User: The target is a CdiI immunity protein domain-containing protein from Agrobacterium.

Target sequence: MSNTTIIERIKTTWYDFSVGELALTAFIDNYHRDVDAPEGLPYPLIVEAREIAHELQALVWAIKEDCVVDTLPAFRSLTAWIAKVQALRN

Starting nanobody, numbered sequentially: QVQLQESGGGLVQAGGSLRVSCAASGRTSILLVSAWFRQAPGKEREFLAAMNVLGVTRYGDSVRGRFTISRDYAKNSVDLQLDGLRPEDTAVYYCAAALDNYRPWLEERYDYWGQGTQVTVSS

Structure prediction before any mutation:
Amino acid sequence: MSNTTIIERIKTTWYDFSVGELALTAFIDNYHRDVDAPEGLPYPLIVEAREIAHELQALVWAIKEDCVVDTLPAFRSLTAWIAKVQALRN
Amino acid sequence: QVQLQESGGGLVQAGGSLRVSCAASGRTSILLVSAWFRQAPGKEREFLAAMNVLGVTRYGDSVRGRFTISRDYAKNSVDLQLDGLRPEDTAVYYCAAALDNYRPWLEERYDYWGQGTQVTVSS
């Protein structure tokens, strides 16, 4: 699977999540799977994405357990990461 | 542990404008979407607008172009600007908030609700 195909799948699931057509947990599952693909993104972006995915999963657990968490840092990191991916050549 | 309180309702003449506000308090940092619904007597609750944590908005078809949802970060509120009001817009306006951004037009997805504010539009 090429970088172009993985990037397009990430963009699609991001769009679906952002407009409310995909639940957060489903987005996180797809995101984690896509960035772990063998033909995936440049390594620094993969490392950053894994940290973001883990942070988002922790938010879901904290919310489900009625804990207090701040969601903004994770979503800001994710938005910035998406912008980096969108800027990749090809 | 989130409380929502609507304000800004009242009586307005047809063609007029009104701004309703939804003040949130408590552990509001867990909220992923905020929305406005309304309910007229004898009718089902109707989705009007939503804004999620990313700033993405969604509008119900009947109010598209007339109502505008916005966030006031200083007041920690989500506001709905009601323009071009008609007598059929008369209803109780409710704000709601949820812990997930999935299908924000569905009222059953919302975990927290305000008490409502009455908007009455006269002919």

Expert: All structures and outcomes here are computed predictions, untested by experiment.

User: What does glutamate in place of the nanobody's Arg103 do? This CDR3 residue forms a backbone-to-backbone hydrogen bond with the target's Gly20.

Expert: Predicted affinity is essentially unchanged, so the starting design remains the current lead. The bond persists, and the nanobody's Pro104 now rests against Gly20. A backbone contact probably tolerates the charge reversal.

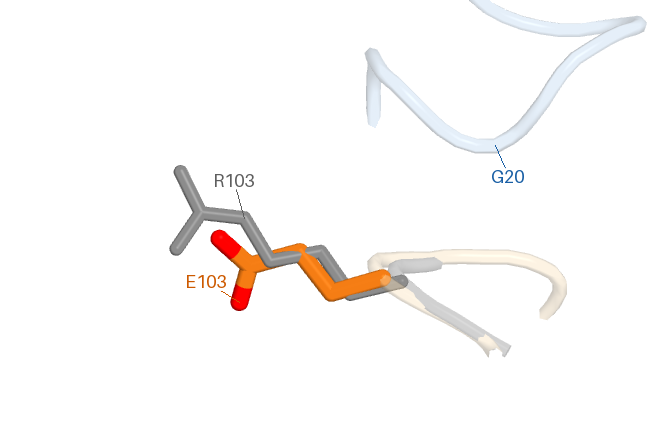
Glutamate in place of Arg103 near Gly20, with the old side chain gray, the new one orange and the target blue. Each close-up shows one of several predicted models, with close polar atoms joined by dashes; the discussion ignores those that don't recur across predictions.

User: And serine in place of Asp100, which grazes the target's Ala23 and Leu24?

Expert: Again predicted affinity holds level, and the lead stays. Serine makes no lasting contact, but aspartate apparently contributed little.

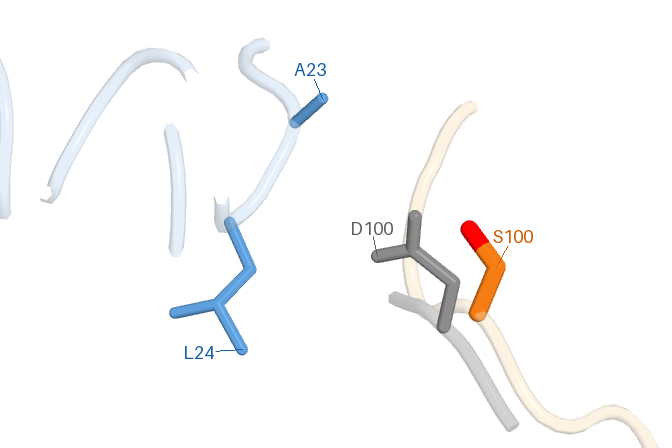
Serine in place of Asp100, with target Ala23 and Leu24.

User: What about glutamine in place of Leu32, which lies against the target's Thr71 and Phe75 from CDR1?

Expert: Predicted affinity barely moves, so it is not kept. Glutamine hydrogen-bonds to Thr71, and the nanobody's Asn101 gains a bond to the target's Ser18 backbone. Losses may offset this: nanobody Ser29 and Leu54 release target Thr71 and Phe17, respectively.

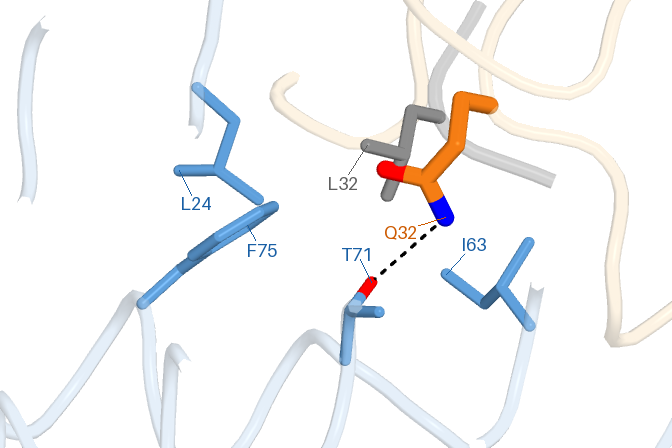
Glutamine in place of Leu32, with target Leu24, Ile63, Thr71 and Phe75.

User: Suppose we put alanine in place of Ser29 and serine in place of Asn52? Ser29 hydrogen-bonds to the target's Val69 backbone and Thr71, and Asn52, in CDR2, to its Ser18 backbone.

Expert: Predicted affinity decreases, and both are dropped. The new residues only brush those partners. The missing hydrogen bonds may be responsible, though neither substitution is isolated.

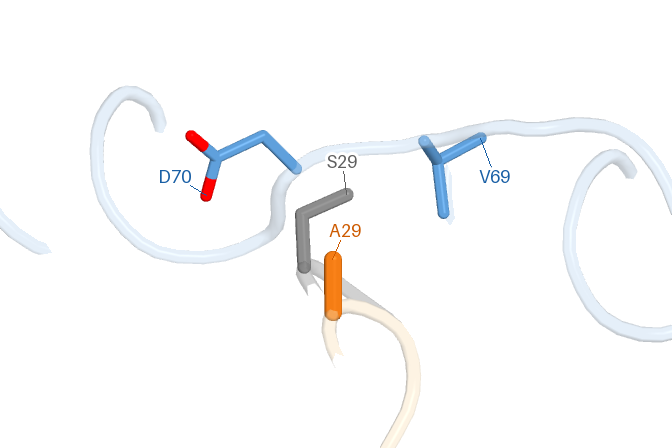
Alanine in place of Ser29, with target Val69 and Asp70.

User: How about isoleucine in place of Leu99, which touches the target's Ile63, and aspartate in place of Tyr102, which covers its Glu21, Leu22 and Ala23?

Expert: The pair decreases predicted affinity and is set aside. Isoleucine still meets Ile63, but aspartate reaches only Ala23. Trading a broad ring for a small negative group near Glu21 is the likelier cause.

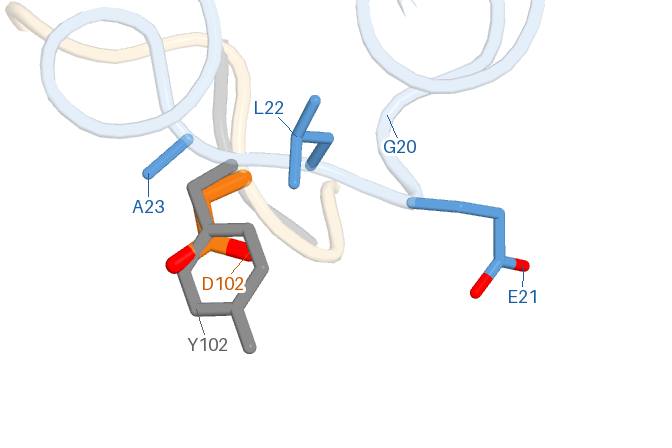
Aspartate in place of Tyr102, with target Gly20 through Ala23.

User: Take arginine in place of Ile30, tyrosine in place of Val56 and glutamate in place of Asp100. Ile30 contacts the target's Ile63, Val56 its Ser18 and Val19, and Asp100 skims its Ala23 and Leu24.

Expert: Predicted affinity increases, making this design the current lead. Arg30 forms a salt bridge with the target's Asp66, Tyr56 keeps valine's partners, and the longer Glu100 hydrogen-bonds to the target's Leu24 backbone. The nanobody's Asn101 also settles against target Phe17, while Ser29 loses its Thr71 bond. The new polar links plausibly help, but the credit cannot be divided.

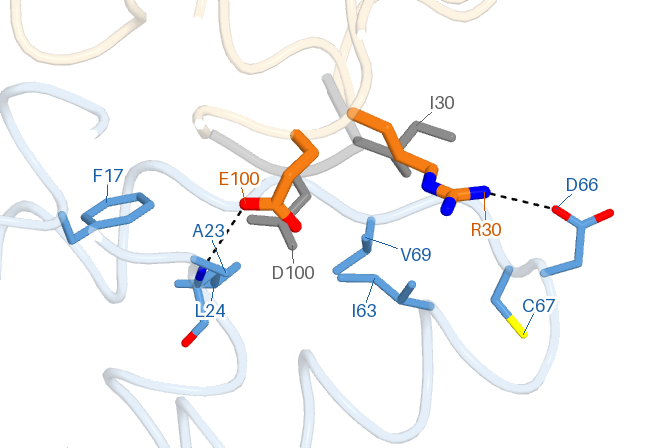
Arginine in place of Ile30 and glutamate in place of Asp100, with target residues including Leu24 and Asp66.

User: What follows from glutamine in place of both Ser29 and Arg30, plus arginine in place of Tyr102? The old residues engage the target's Val69 backbone, Asp66 and Glu21 to Ala23, respectively.

Expert: Predicted affinity decreases sharply, so the lead stands. Gln29 touches the target's Asp70, while Gln30 bonds to its Cys67 backbone and touches Val69. Arg102 meets only Ala23. These contacts seem poor replacements for the salt bridge and the ring.

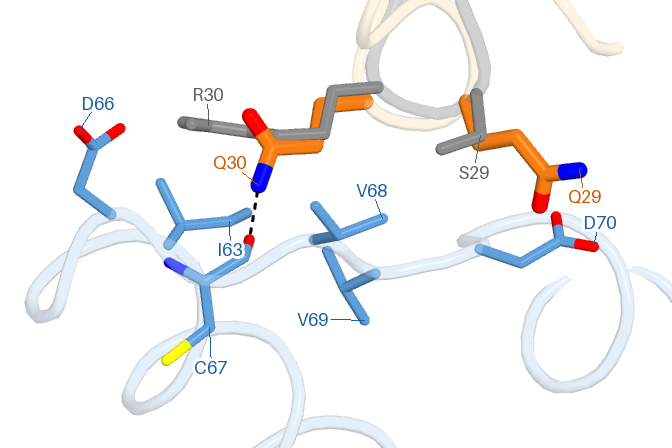
Glutamine in place of Ser29 and Arg30, with target Ile63 and Asp66 through Asp70.

User: And leucine in place of both Arg30 and Val53, with serine in place of Tyr102? Arg30 pairs with the target's Asp66, Val53 touches its Leu72 and Phe75, and Tyr102 spans Glu21 to Ala23.

Expert: There is a large decrease in predicted affinity, and nothing is kept. The nanobody cannot be placed reliably on the target, so no contacts are available to explain it.

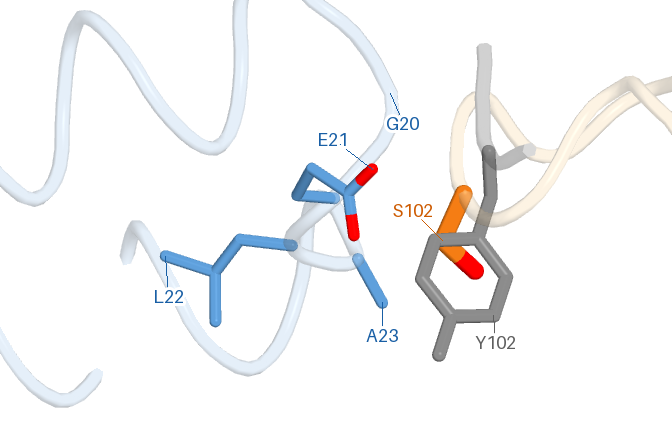
Serine in place of Tyr102, with target Gly20 through Ala23.

User: What about glycine in place of Ser29 and glutamate in place of Arg103? They hydrogen-bond to the target's backbone at Val69 and Gly20, respectively.

Expert: Predicted affinity increases greatly, and this becomes the current lead. Glu103 keeps its bond, while Gly29 only grazes the target's Val69 and Thr71. The nanobody's Gln1 backbone now bonds to target Asp66, and its Arg27 lies against Asp66 and Cys67. Glycine's flexibility may let CDR1 settle differently. Glu103 alone was neutral earlier, but in another background, so glycine's role remains an inference.

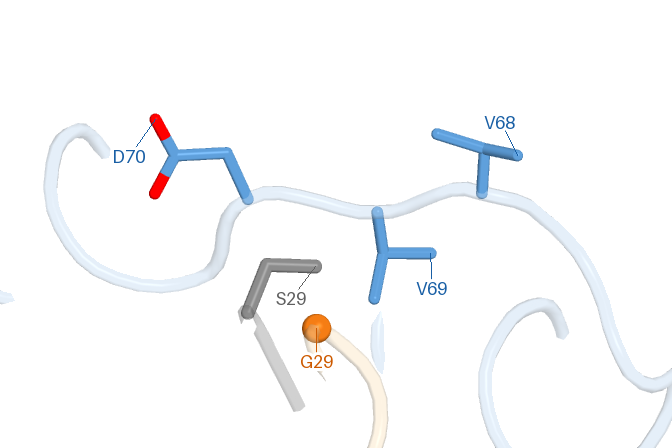
Glycine in place of Ser29, with target Val68, Val69 and Asp70.

User: Consider isoleucine in place of Leu54, nestled among the target's Trp14, Phe17, Ser18 and Phe75, and glutamate in place of Tyr102, over its Glu21 to Ala23.

Expert: This design is discarded, as predicted affinity decreases steeply. Isoleucine keeps leucine's partners, but Glu102 hardly reaches the target, and CDR1's contacts rearrange. Losing the ring and putting an acid near Glu21 looks the likelier problem, although isoleucine's branching could matter.

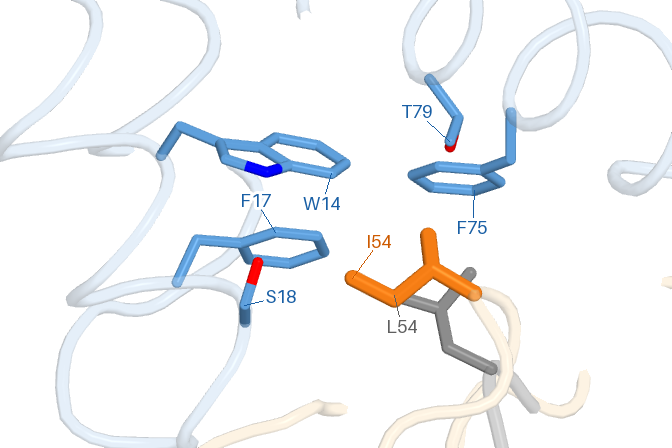
Isoleucine in place of Leu54, with target Trp14, Phe17, Ser18, Phe75 and Thr79.

User: What if we use isoleucine in place of Arg30 and glutamine in place of Tyr102? Arg30 now grips the target's Ile63 and Asp66, and Tyr102 still covers Glu21 to Ala23.

Expert: Predicted affinity decreases markedly, and the lead is retained. Ile30 touches only Ile63, and Gln102 only Ala23. The nanobody's Gln1 and Arg27 lose their bonds to Asp66, and Arg58 its salt bridge to Glu21. Weakening both regions probably outweighs some added packing by the nanobody's Leu32.

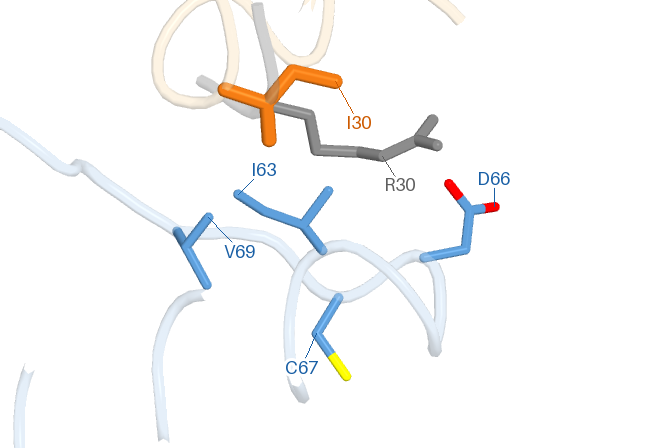
Isoleucine in place of Arg30, with target Ile63, Asp66, Cys67 and Val69.

User: And histidine in place of Arg27, which bonds to the target's Asp66 backbone and lies along Asp66, Cys67 and Val68?

Expert: With this substitution predicted affinity increases, giving a new current lead. Histidine gives up Cys67 but keeps the other contacts and adds a hydrogen bond to the Asp66 side chain. Its compact ring may hold a donor in position better than flexible arginine does.

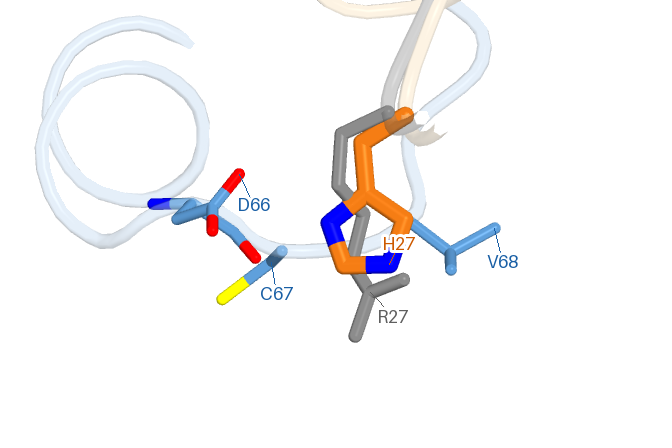
Histidine in place of Arg27, with target Asp66, Cys67 and Val68.

User: How do valine in place of Tyr56, lysine in place of Arg58 and arginine in place of Pro104 fare? Tyr56 touches the target's Ser18 and Val19, Arg58 holds its Val19 backbone and Glu21, and Pro104 rests on Gly20.

Expert: Together they decrease predicted affinity and are left behind. Val56 touches only Val19, and Lys58 has no stable partner. Arg104 bonds to the Val19 backbone, apparently without making up for CDR2's losses.

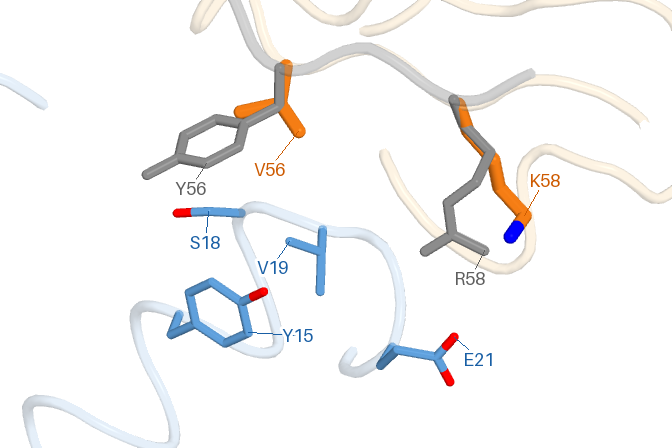
Valine in place of Tyr56 and lysine in place of Arg58, with target Tyr15, Ser18, Val19 and Glu21.

User: What about asparagine in place of Val53 and histidine in place of Leu54? Val53 meets the target's Leu72 and Phe75, and Leu54 its Trp14, Phe17, Ser18 and Phe75.

Expert: Predicted affinity decreases substantially, so neither is adopted. Asn53 bonds to the target's Thr71 and His54 to Ser18, but they lose Leu72 and Phe17, respectively. Those bonds probably cannot repay the cost of burying polar groups in a greasy patch.

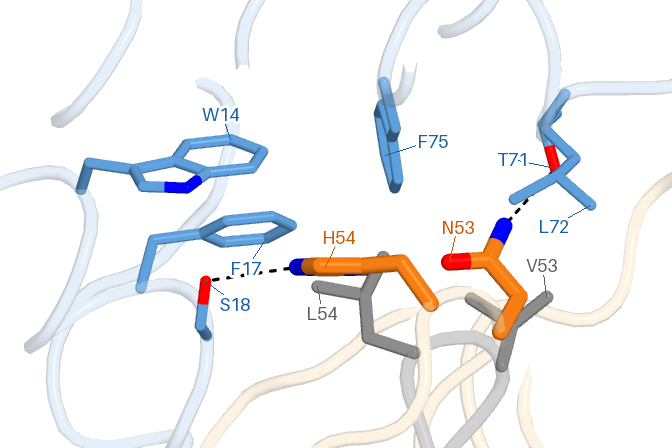
Asparagine in place of Val53 and histidine in place of Leu54, with target residues including Trp14, Phe17, Leu72 and Phe75.

User: And tryptophan in place of Arg58, with methionine in place of Leu99? Arg58 engages the target's Val19 backbone and Glu21, and Leu99 its Ile63.

Expert: Predicted affinity stays about level, as does the choice of lead. Tryptophan loses the salt bridge but keeps the backbone bond and packs against Val19, which may compensate. Methionine still touches Ile63.

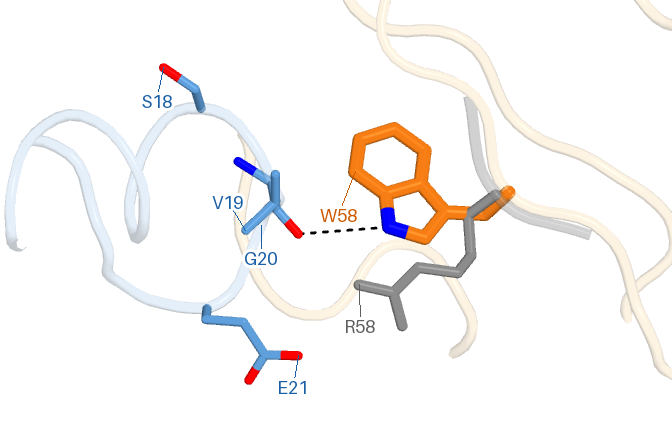
Tryptophan in place of Arg58, with target Ser18 through Glu21.

User: Suppose we try arginine in place of Leu32, histidine in place of Asn52 and aspartate in place of Asn101? Leu32 touches the target's Thr71, and the asparagines bond to its backbone at Ser18 and Phe17, respectively.

Expert: Predicted affinity decreases heavily, and the nanobody docks differently. Arg32 reaches the target's Ile63, Asp66 and Cys67, His52 brushes Ile63, and Asp101 has no steady contact. The asparagines may have fixed the original orientation; aspartate lacks their hydrogen-bond-donating amide. The lead is unchanged.

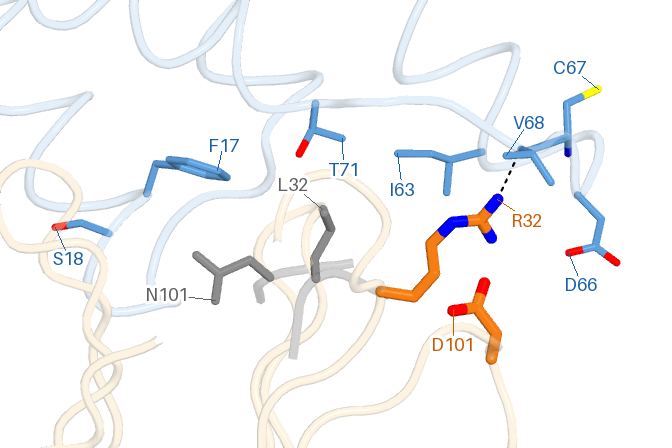
Arginine in place of Leu32 and aspartate in place of Asn101, with target residues including Phe17, Asp66 and Thr71.

User: Which design is best overall?

Expert: The one carrying His27, Gly29, Arg30, Tyr56, Glu100 and Glu103. Its interface is modelled confidently, and its predicted affinity is far above the starting design's.

Final sequence: QVQLQESGGGLVQAGGSLRVSCAASGHTGRLLVSAWFRQAPGKEREFLAAMNVLGYTRYGDSVRGRFTISRDYAKNSVDLQLDGLRPEDTAVYYCAAALENYEPWLEERYDYWGQGTQVTVSS

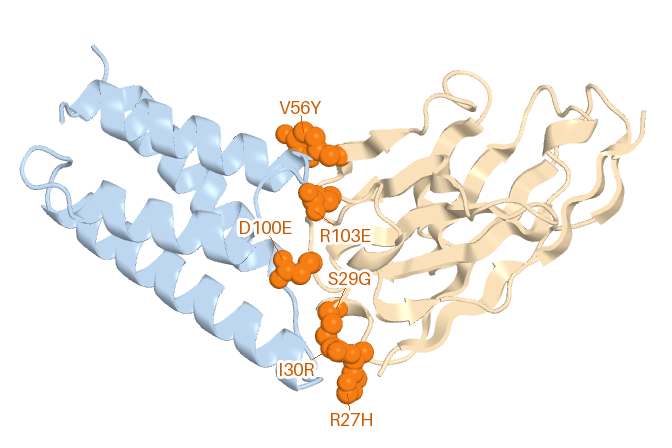
The final complex, with the target pale blue, the nanobody pale orange and side chains that differ from the start as orange spheres.

User: What does this target want from a binder?

Expert: The predictions favor hydrogen-bond donors and positive charge around the target's Asp66, supplied by the nanobody's His27 and Arg30, with glycine between them at 29. They favor hydrophobic side chains at nanobody positions 53 and 54 against the target's Trp14, Phe17, Leu72 and Phe75, and at 99 against Ile63. The target's backbone from Phe17 to Val19 suits donors such as the nanobody's Asn101, Asn52 and Arg58, with tryptophan apparently tolerated at 58. Nanobody position 103 accepts either charge.

The predictions argue against polar residues at 53 and 54 together, replacing Asn52, or giving up Arg30's salt bridge. They also favor keeping Tyr102 over the target's Glu21 to Ala23, since every design without it has lower predicted affinity. Each of these warnings comes from combined substitutions, so the individual costs remain uncertain.